# Replication factor C small subunit (Candidatus Bathyarchaeota archaeon): minibinder mutations

Target, replication factor C small subunit: MGGPVTSDSVFMVTGKARPEEVREMLGLALKGNFVQARRRLHELLISYGLSGIDVVRQIHRELFNLDIPEKWKVQLADTVGEIDFRMSEGANEEIQLSALLAKFSYIGSQIGG

Starting binder, the first lead: QAKDSKKDDLKEAAIVVVLAPINFKLAKAHHHHHHHGGDDEKLEKIERLLREALQKMDDDDLFEIFAKLFGKDQ

This is the structural model for those sequences.
């Protein structure tokens, strides 16, 4: 048959956000590279067809693995919940999740500063 | 090159932080009422005005605005 089945192919078929991709996106945002982080978000939502709910759930899971002070993790967890609620009320997923990434970028600037 | 990239990052982040609560308010109103055309047009107009204003600002002004947007939420 054609080429081998890769892990990327399996994830695209299942529609599941991979932890590594979400972790990389958050890392970009924390380093202040917001535009690149938003580009990765666009790929997850549009190219891979993932729902905003699936993406925000994975962001929440990865949040507690980040090497940042606990006070910021608490703030980000609260923001995750607010973004999740806004999307459930019909707010635009790309806009809302991009605002979440902007919060990560702000926090990254505070830690580096 | 790196300075231009930082300005773009700050500008885009500030824009979306301003747009997100407006988008939510518009979506929530639309959710509880009959469809009214123009919600997307209103958001696009606000976005355009924000881009014009932010484009005229230097990096120090952009950083200050970005920081104040998150301080305002407290």
């Amino acid at each position: 048959m054609g080429g081998p089945v890769t892990s990327d192919s399996v994830f695209m078929v299942t529609g599941k956000a991979r932890p590594e991709e979400v972790r990389e996106m958050l890392g970009l945002a924390l380093k202040g590279n917001f535009v690149q982080a938003r580009r990765r978000l666009h790929e997850l939502l549009i190219s891979y067809g993932l729902s905003g709910i699936d993406v925000v759930r994975q962001i929440h899971r990865e949040l507690f693995n980040l090497d940042i002070p606990e006070k910021w993790k608490v703030q980000l967890a609260d923001t995750v919940g607010e973004i999740d609620f806004r999307m459930s009320e019909g707010a635009n997923e790309e806009i809302q999740l991009s605002a979440l990434l902007a919060k990560f970028s702000y926090i990254g600037s505070q830690i580096g500063g | 090159q790196a300075k231009d990239s930082k300005k773009d990052d700050l500008k885009e982040a500030a824009i979306v932080v301003v747009l997100a609560p407006i988008n939510f308010k518009l979506a929530k109103a639309h959710h509880h009422h009959h469809h009214h055309g123009g919600d997307d047009e209103k958001l696009e107009k606000i976005e355009r005005l924000l881009r014009e204003a932010l484009q005229k600002m230097d990096d120090d002004d952009l950083f200050e605005i970005f920081a104040k947007l998150f301080g305002k939420d407290q």

Everything below, structures and outcomes alike, was computed with a structural model and not measured, so read each effect as a likely but unverified prediction.

## F63→W

The first round changed F63, on the binder's helix 3. In the starting design this phenylalanine made only slight contact with the target's S109. The mutation swapped it for tryptophan, a larger aromatic side chain.

Predicted binding was about unchanged, and the starting design stayed the current lead. W63 reached further than F63 had, lying against the target's Y106 as well as S109. The extra aromatic contact probably added little because the site already accepted an aromatic ring.

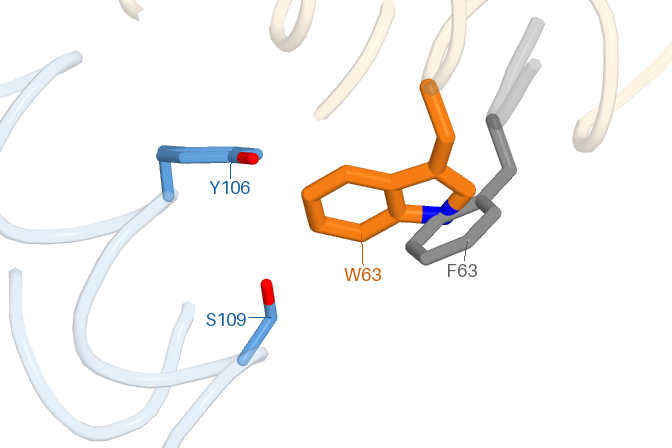
Close-up of F63→W with the old side chain in gray, the new one in orange, and the target's Y106 and S109 in blue. Throughout, dashed lines are the polar contacts of just the one model drawn; a bond that most other predictions lack is treated as absent in the text.

## A13→Y

A13 sits on helix 1, where its small side chain rested on the target's F34. This round replaced it with tyrosine, which is far bulkier and carries a hydroxyl group.

The mutant scored below the current lead, which was kept. Y13 still touched F34 and added S105, but its neighbors changed: E12 no longer lay against R38, V16 lost I95, and F66 lost Y106, while V16 gained R38. The likely reason is size, with the large ring disturbing contacts around it.

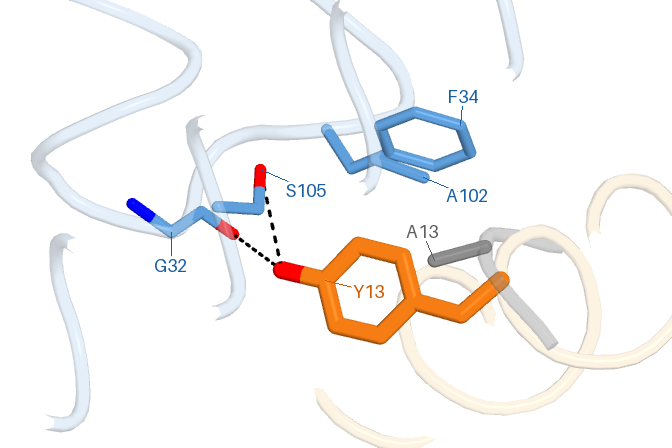
Close-up of A13→Y with the target's G32, F34, A102 and S105.

## F24→Y

F24, also on helix 1, packed against the target's F85, R86, E89 and A91. Tyrosine keeps the aromatic ring and adds a hydroxyl.

The mutation is predicted to be tolerated, with no real gain or loss, and F24 stayed in the lead. Y24 kept R86, E89 and A91 but gave up F85. The retained aromatic ring probably explains why so little changed.

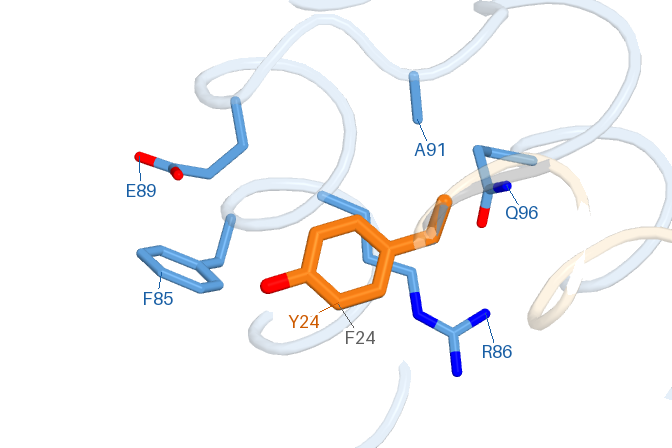
Close-up of F24→Y with the target's F85, R86, E89, A91 and Q96.

## L69→A

L69 is on helix 3 and had no steady contact with the target. The mutation cut this leucine down to alanine.

It is predicted to improve binding, and L69→A was carried forward into a new current lead. A69 had no steady target contact either, so the interface does not show where the gain came from. An indirect effect, through the binder's own packing or its exposed greasy surface, is possible but unproven.

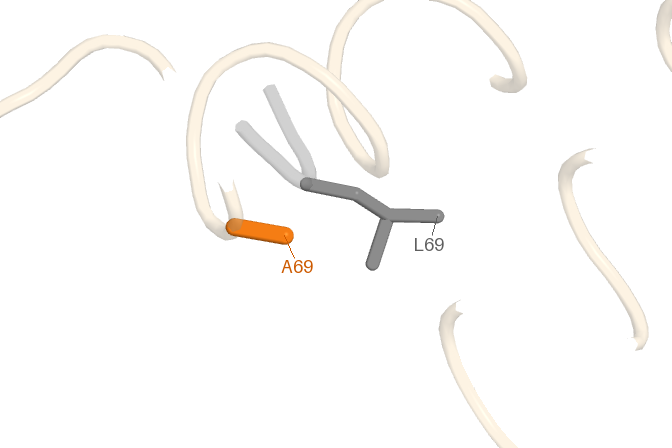
Close-up of L69→A, where no target residue is close enough to be drawn.

## D73→L

D73 lies near the end of helix 3. In the current lead it had no steady target contact, and here its negative charge was exchanged for a greasy leucine.

The model rated this mutant less likely to bind, and D73 was retained. L73 made no steady contact itself, although nearby F66 gained A102 and S105. Those added contacts do not explain the poorer prediction; losing a charged, water-friendly side chain may have mattered.

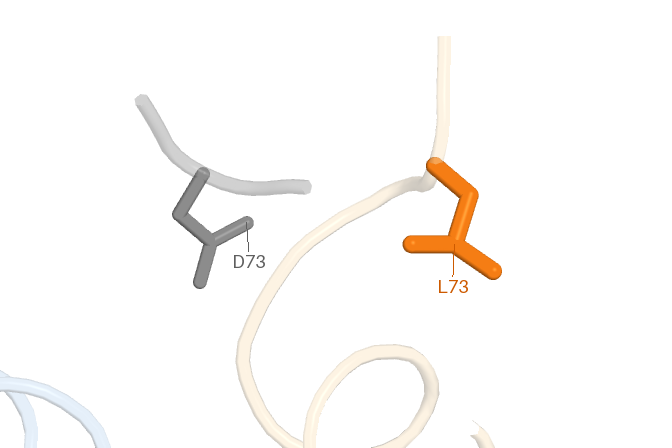
Close-up of D73→L, with the old binder laid onto the new pose and no target residue close enough to be drawn.

## D40→G

D40 belongs to helix 2 and had no steady contact with the target. Glycine removed its side chain altogether.

Predicted binding came out level with the current lead, which did not change. G40 had no steady target contact either, which fits a position that takes little direct part in the interface.

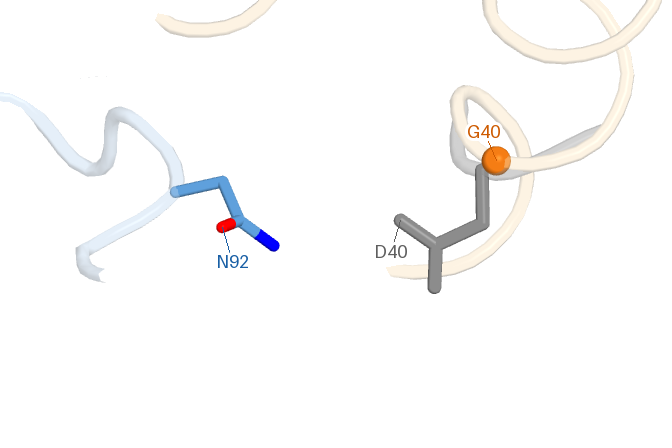
Close-up of D40→G with the target's N92.

## V16→D

V16 is a greasy residue on helix 1, and in the current lead it packed against the target's F34, S98 and A99. This round put a negatively charged aspartate in its place.

The mutation is predicted to be severely damaging, and V16 was kept. D16 held on to F34 and S98 and even formed a salt bridge with the target's R38, but A99 was lost, as were N23's contacts with A91 and N92. Placing a charge in a largely greasy patch probably cost more than the salt bridge returned.

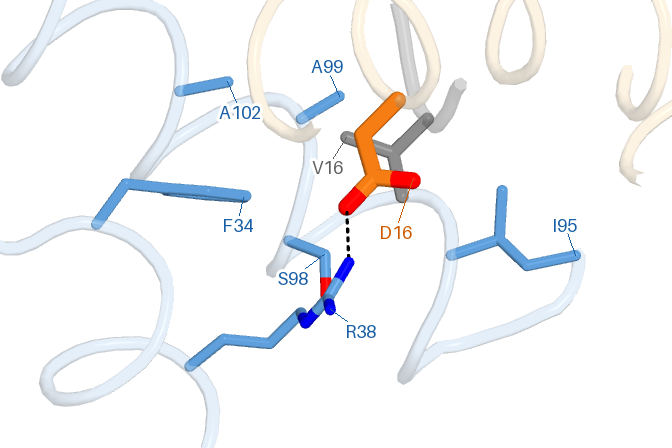
Close-up of V16→D with the target's F34, R38, I95, S98, A99 and A102.

## D8→E

D8, near the start of helix 1, only grazed the target's V35. Glutamate keeps the negative charge on a slightly longer side chain.

The two designs scored about equally, so D8 remained in the lead. E8 made the same faint contact with V35. Elsewhere, D73 formed a salt bridge with the target's K103, without a visible benefit to the prediction. The conserved charge and the slight contact probably account for the small effect.

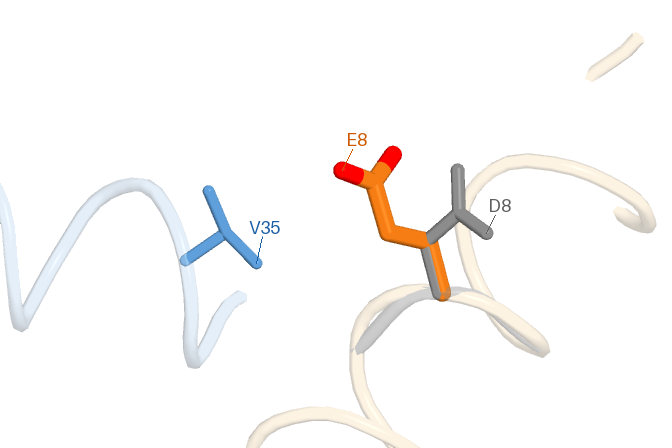
Close-up of D8→E with the target's V35.

## N23→I

N23, on helix 1, packed against the target's A91, N92 and I95. Its side chain also hydrogen-bonded to the backbone of N92 and to Q96. Isoleucine is similar in bulk but cannot form those hydrogen bonds.

Predicted binding was far weaker, and N23 was retained. I23 touched only I95, while F24 lost F85, A27 lost G90 and F70 lost A102. The missing hydrogen bonds are the likeliest cause, since a greasy side chain leaves polar partners on the target unsatisfied.

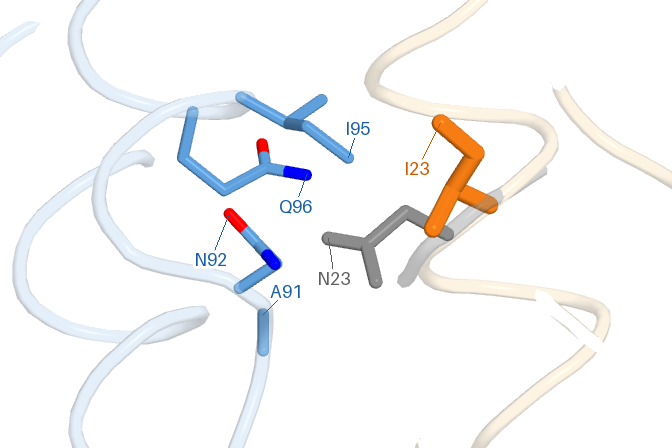
Close-up of N23→I with the target's A91, N92, I95 and Q96.

## D9→F

D9, on helix 1, lay against the target's N33, and its side chain hydrogen-bonded to the backbone of V35. Phenylalanine is larger, aromatic and uncharged.

This mutant scored far below the current lead, and D9 stayed. F9 packed on F34 and S105 instead, and E12 lost its packing on V35 and R38. Greasy contact apparently could not replace the hydrogen bonding that D9 had supplied.

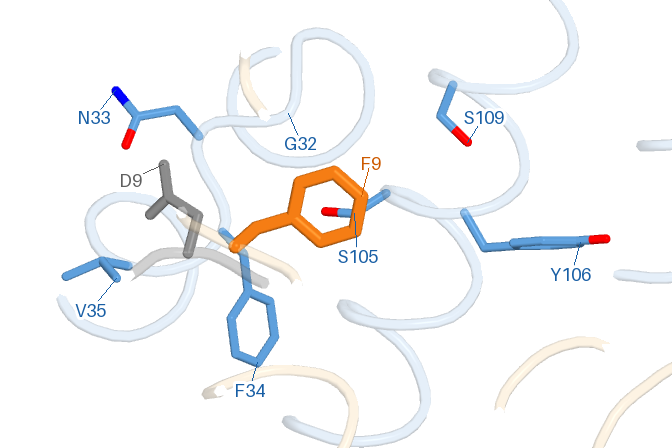
Close-up of D9→F with the target's G32, N33, F34, V35, S105, Y106 and S109.

## F70→I

F70 sits on helix 3 and packed against the target's A102, K103 and Y106. Isoleucine is still greasy, but smaller and not aromatic.

The mutation is predicted to be advantageous, and F70→I joined L69→A in the current lead. I70 kept K103 and Y106, while F66 picked up A102 and D73 formed a salt bridge with the target's R86. The smaller side chain may simply suit the helix's neighbors better.

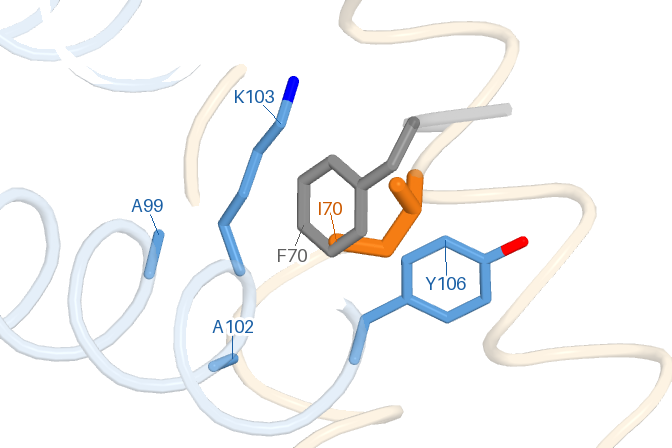
Close-up of F70→I with the target's A99, A102, K103 and Y106.

## P21→G

P21, on helix 1, made only a slight contact with the target's R86. Glycine has no side chain and makes a protein backbone more flexible.

The model predicted weaker binding, and P21 was kept. G21 still just brushed R86, but V16 lost A99 and F24 lost A91. Added flexibility may have loosened this stretch of the helix.

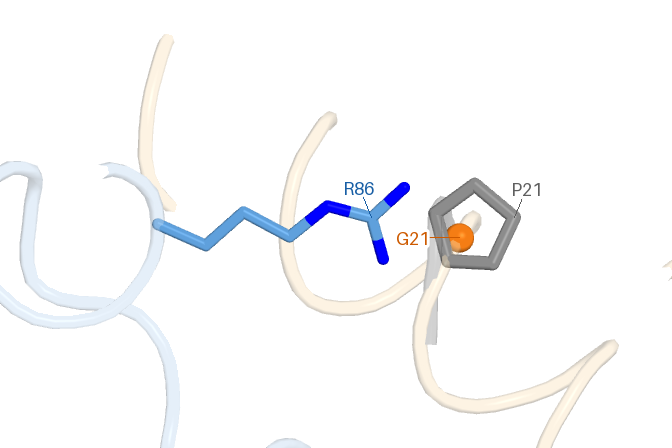
Close-up of P21→G with the target's R86.

## V16→D on the L69→A/F70→I background

The same valine-to-aspartate mutation was tried again, now in the newer lead. There V16 packed against the target's F34, I95, S98 and A99.

Once more it is predicted to impair binding badly, and V16 remained. This time the model could not place the mutant against the target with any confidence, so no new contacts can be read from it. The repeat supports the earlier inference that a charge is poorly suited to this greasy spot.

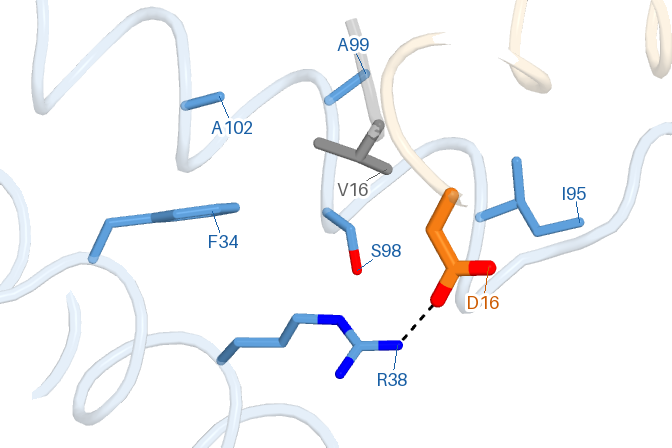
Close-up of V16→D in the newer lead, with the target's F34, R38, I95, S98, A99 and A102.

## A20→N

A20, on helix 1, used its backbone to hydrogen-bond to the target's Q96. Asparagine brings a larger, polar side chain to the position.

Predicted binding dropped sharply, and A20 was kept. On paper the contacts improved: the backbone hydrogen bond to Q96 survived, and N20 added hydrogen bonds to R86 and Q96 and packing on A99. The contacts therefore do not explain the result; the extra size and polarity may carry a cost they do not show.

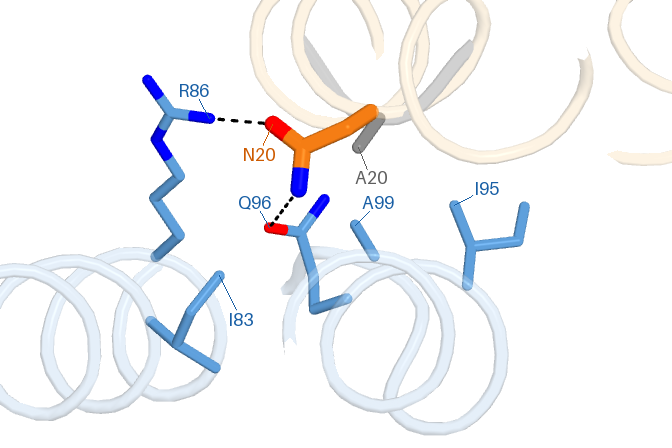
Close-up of A20→N with the target's I83, R86, I95, Q96 and A99.

## I70→Y

This round returned to helix 3, where the lead's I70 packed against the target's K103 and Y106. Tyrosine put an aromatic ring back, now with a hydroxyl.

The mutant was judged less likely to bind, and I70 stayed. Y70 still touched K103 and Y106, but F63 lost Y106, F66 lost A102, and D73 lost its salt bridge with R86. As with the original phenylalanine, a bulky ring seems to suit this position less well than isoleucine.

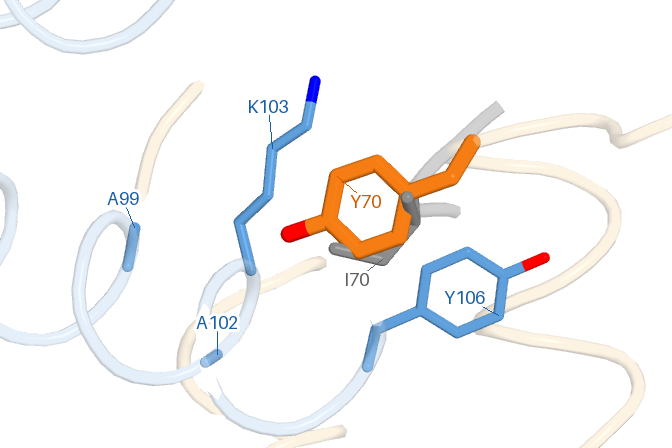
Close-up of I70→Y with the target's A99, A102, K103 and Y106.

## D9→N

D9 was tested again. In the current lead it packed on the target's N33 and V35, with side-chain hydrogen bonds to the backbone of F34 and V35. Asparagine is close in size and still polar, but has no charge.

Predicted binding was essentially the same, and D9 was kept. N9 preserved both backbone hydrogen bonds and the N33 contact, losing only the packing on V35. This suggests that hydrogen bonding matters more here than negative charge.

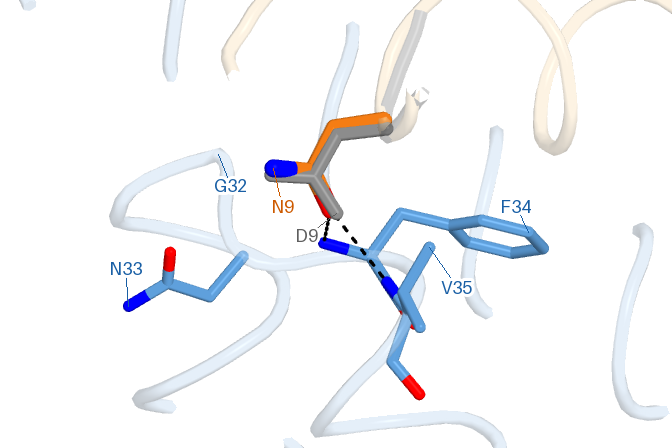
Close-up of D9→N with the target's G32, N33, F34 and V35.

## The resulting design

The best design overall is the starting binder with L69→A/F70→I, and it is predicted to bind better than the start.

Final binder: QAKDSKKDDLKEAAIVVVLAPINFKLAKAHHHHHHHGGDDEKLEKIERLLREALQKMDDDDLFEIFAKAIGKDQ

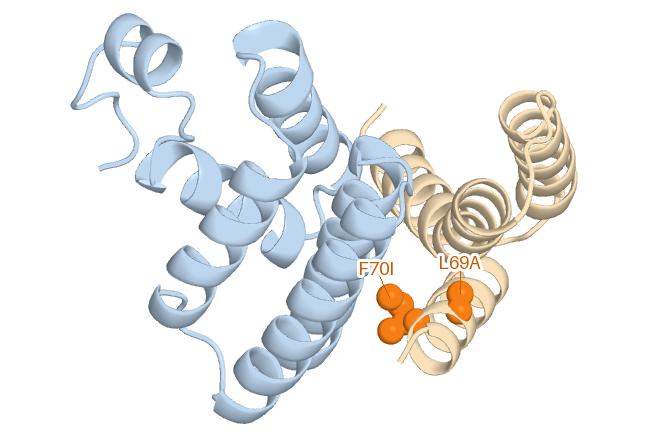
The whole final complex, with the target in pale blue, the binder in pale orange, and the side chains that differ from the start shown as orange spheres.

## What this target wants from a binder

The predictions favor a helix 1 that mixes greasy and polar side chains in fixed places. Position 16 faces F34, I95, S98 and A99 and wants a greasy residue such as valine; aspartate failed in both leads, even with a salt bridge to R38. Position 9 wants a compact polar side chain that can hydrogen-bond to the backbone of F34 and V35, so aspartate and asparagine both serve, while phenylalanine does not. Position 23 favors asparagine, which reaches N92 and Q96, over isoleucine.

Small residues are favored at 13 and 20, where tyrosine and asparagine respectively did worse. Position 24 should be aromatic, as both rings tried there were acceptable, and proline is preferred to glycine at 21.

On helix 3, facing A102, K103 and Y106, isoleucine at 70 is favored over either aromatic tried, while 63 accepts phenylalanine or tryptophan. Alanine at 69 helped for reasons the contacts do not reveal. Aspartate at 73 is preferred to leucine, and can pair with R86.

Above all, the predictions advise against burying a charge at 16, removing hydrogen bonding at 9 or 23, or adding bulk at 13 or 20. More contacts alone are not a reliable guide, as A20→N showed.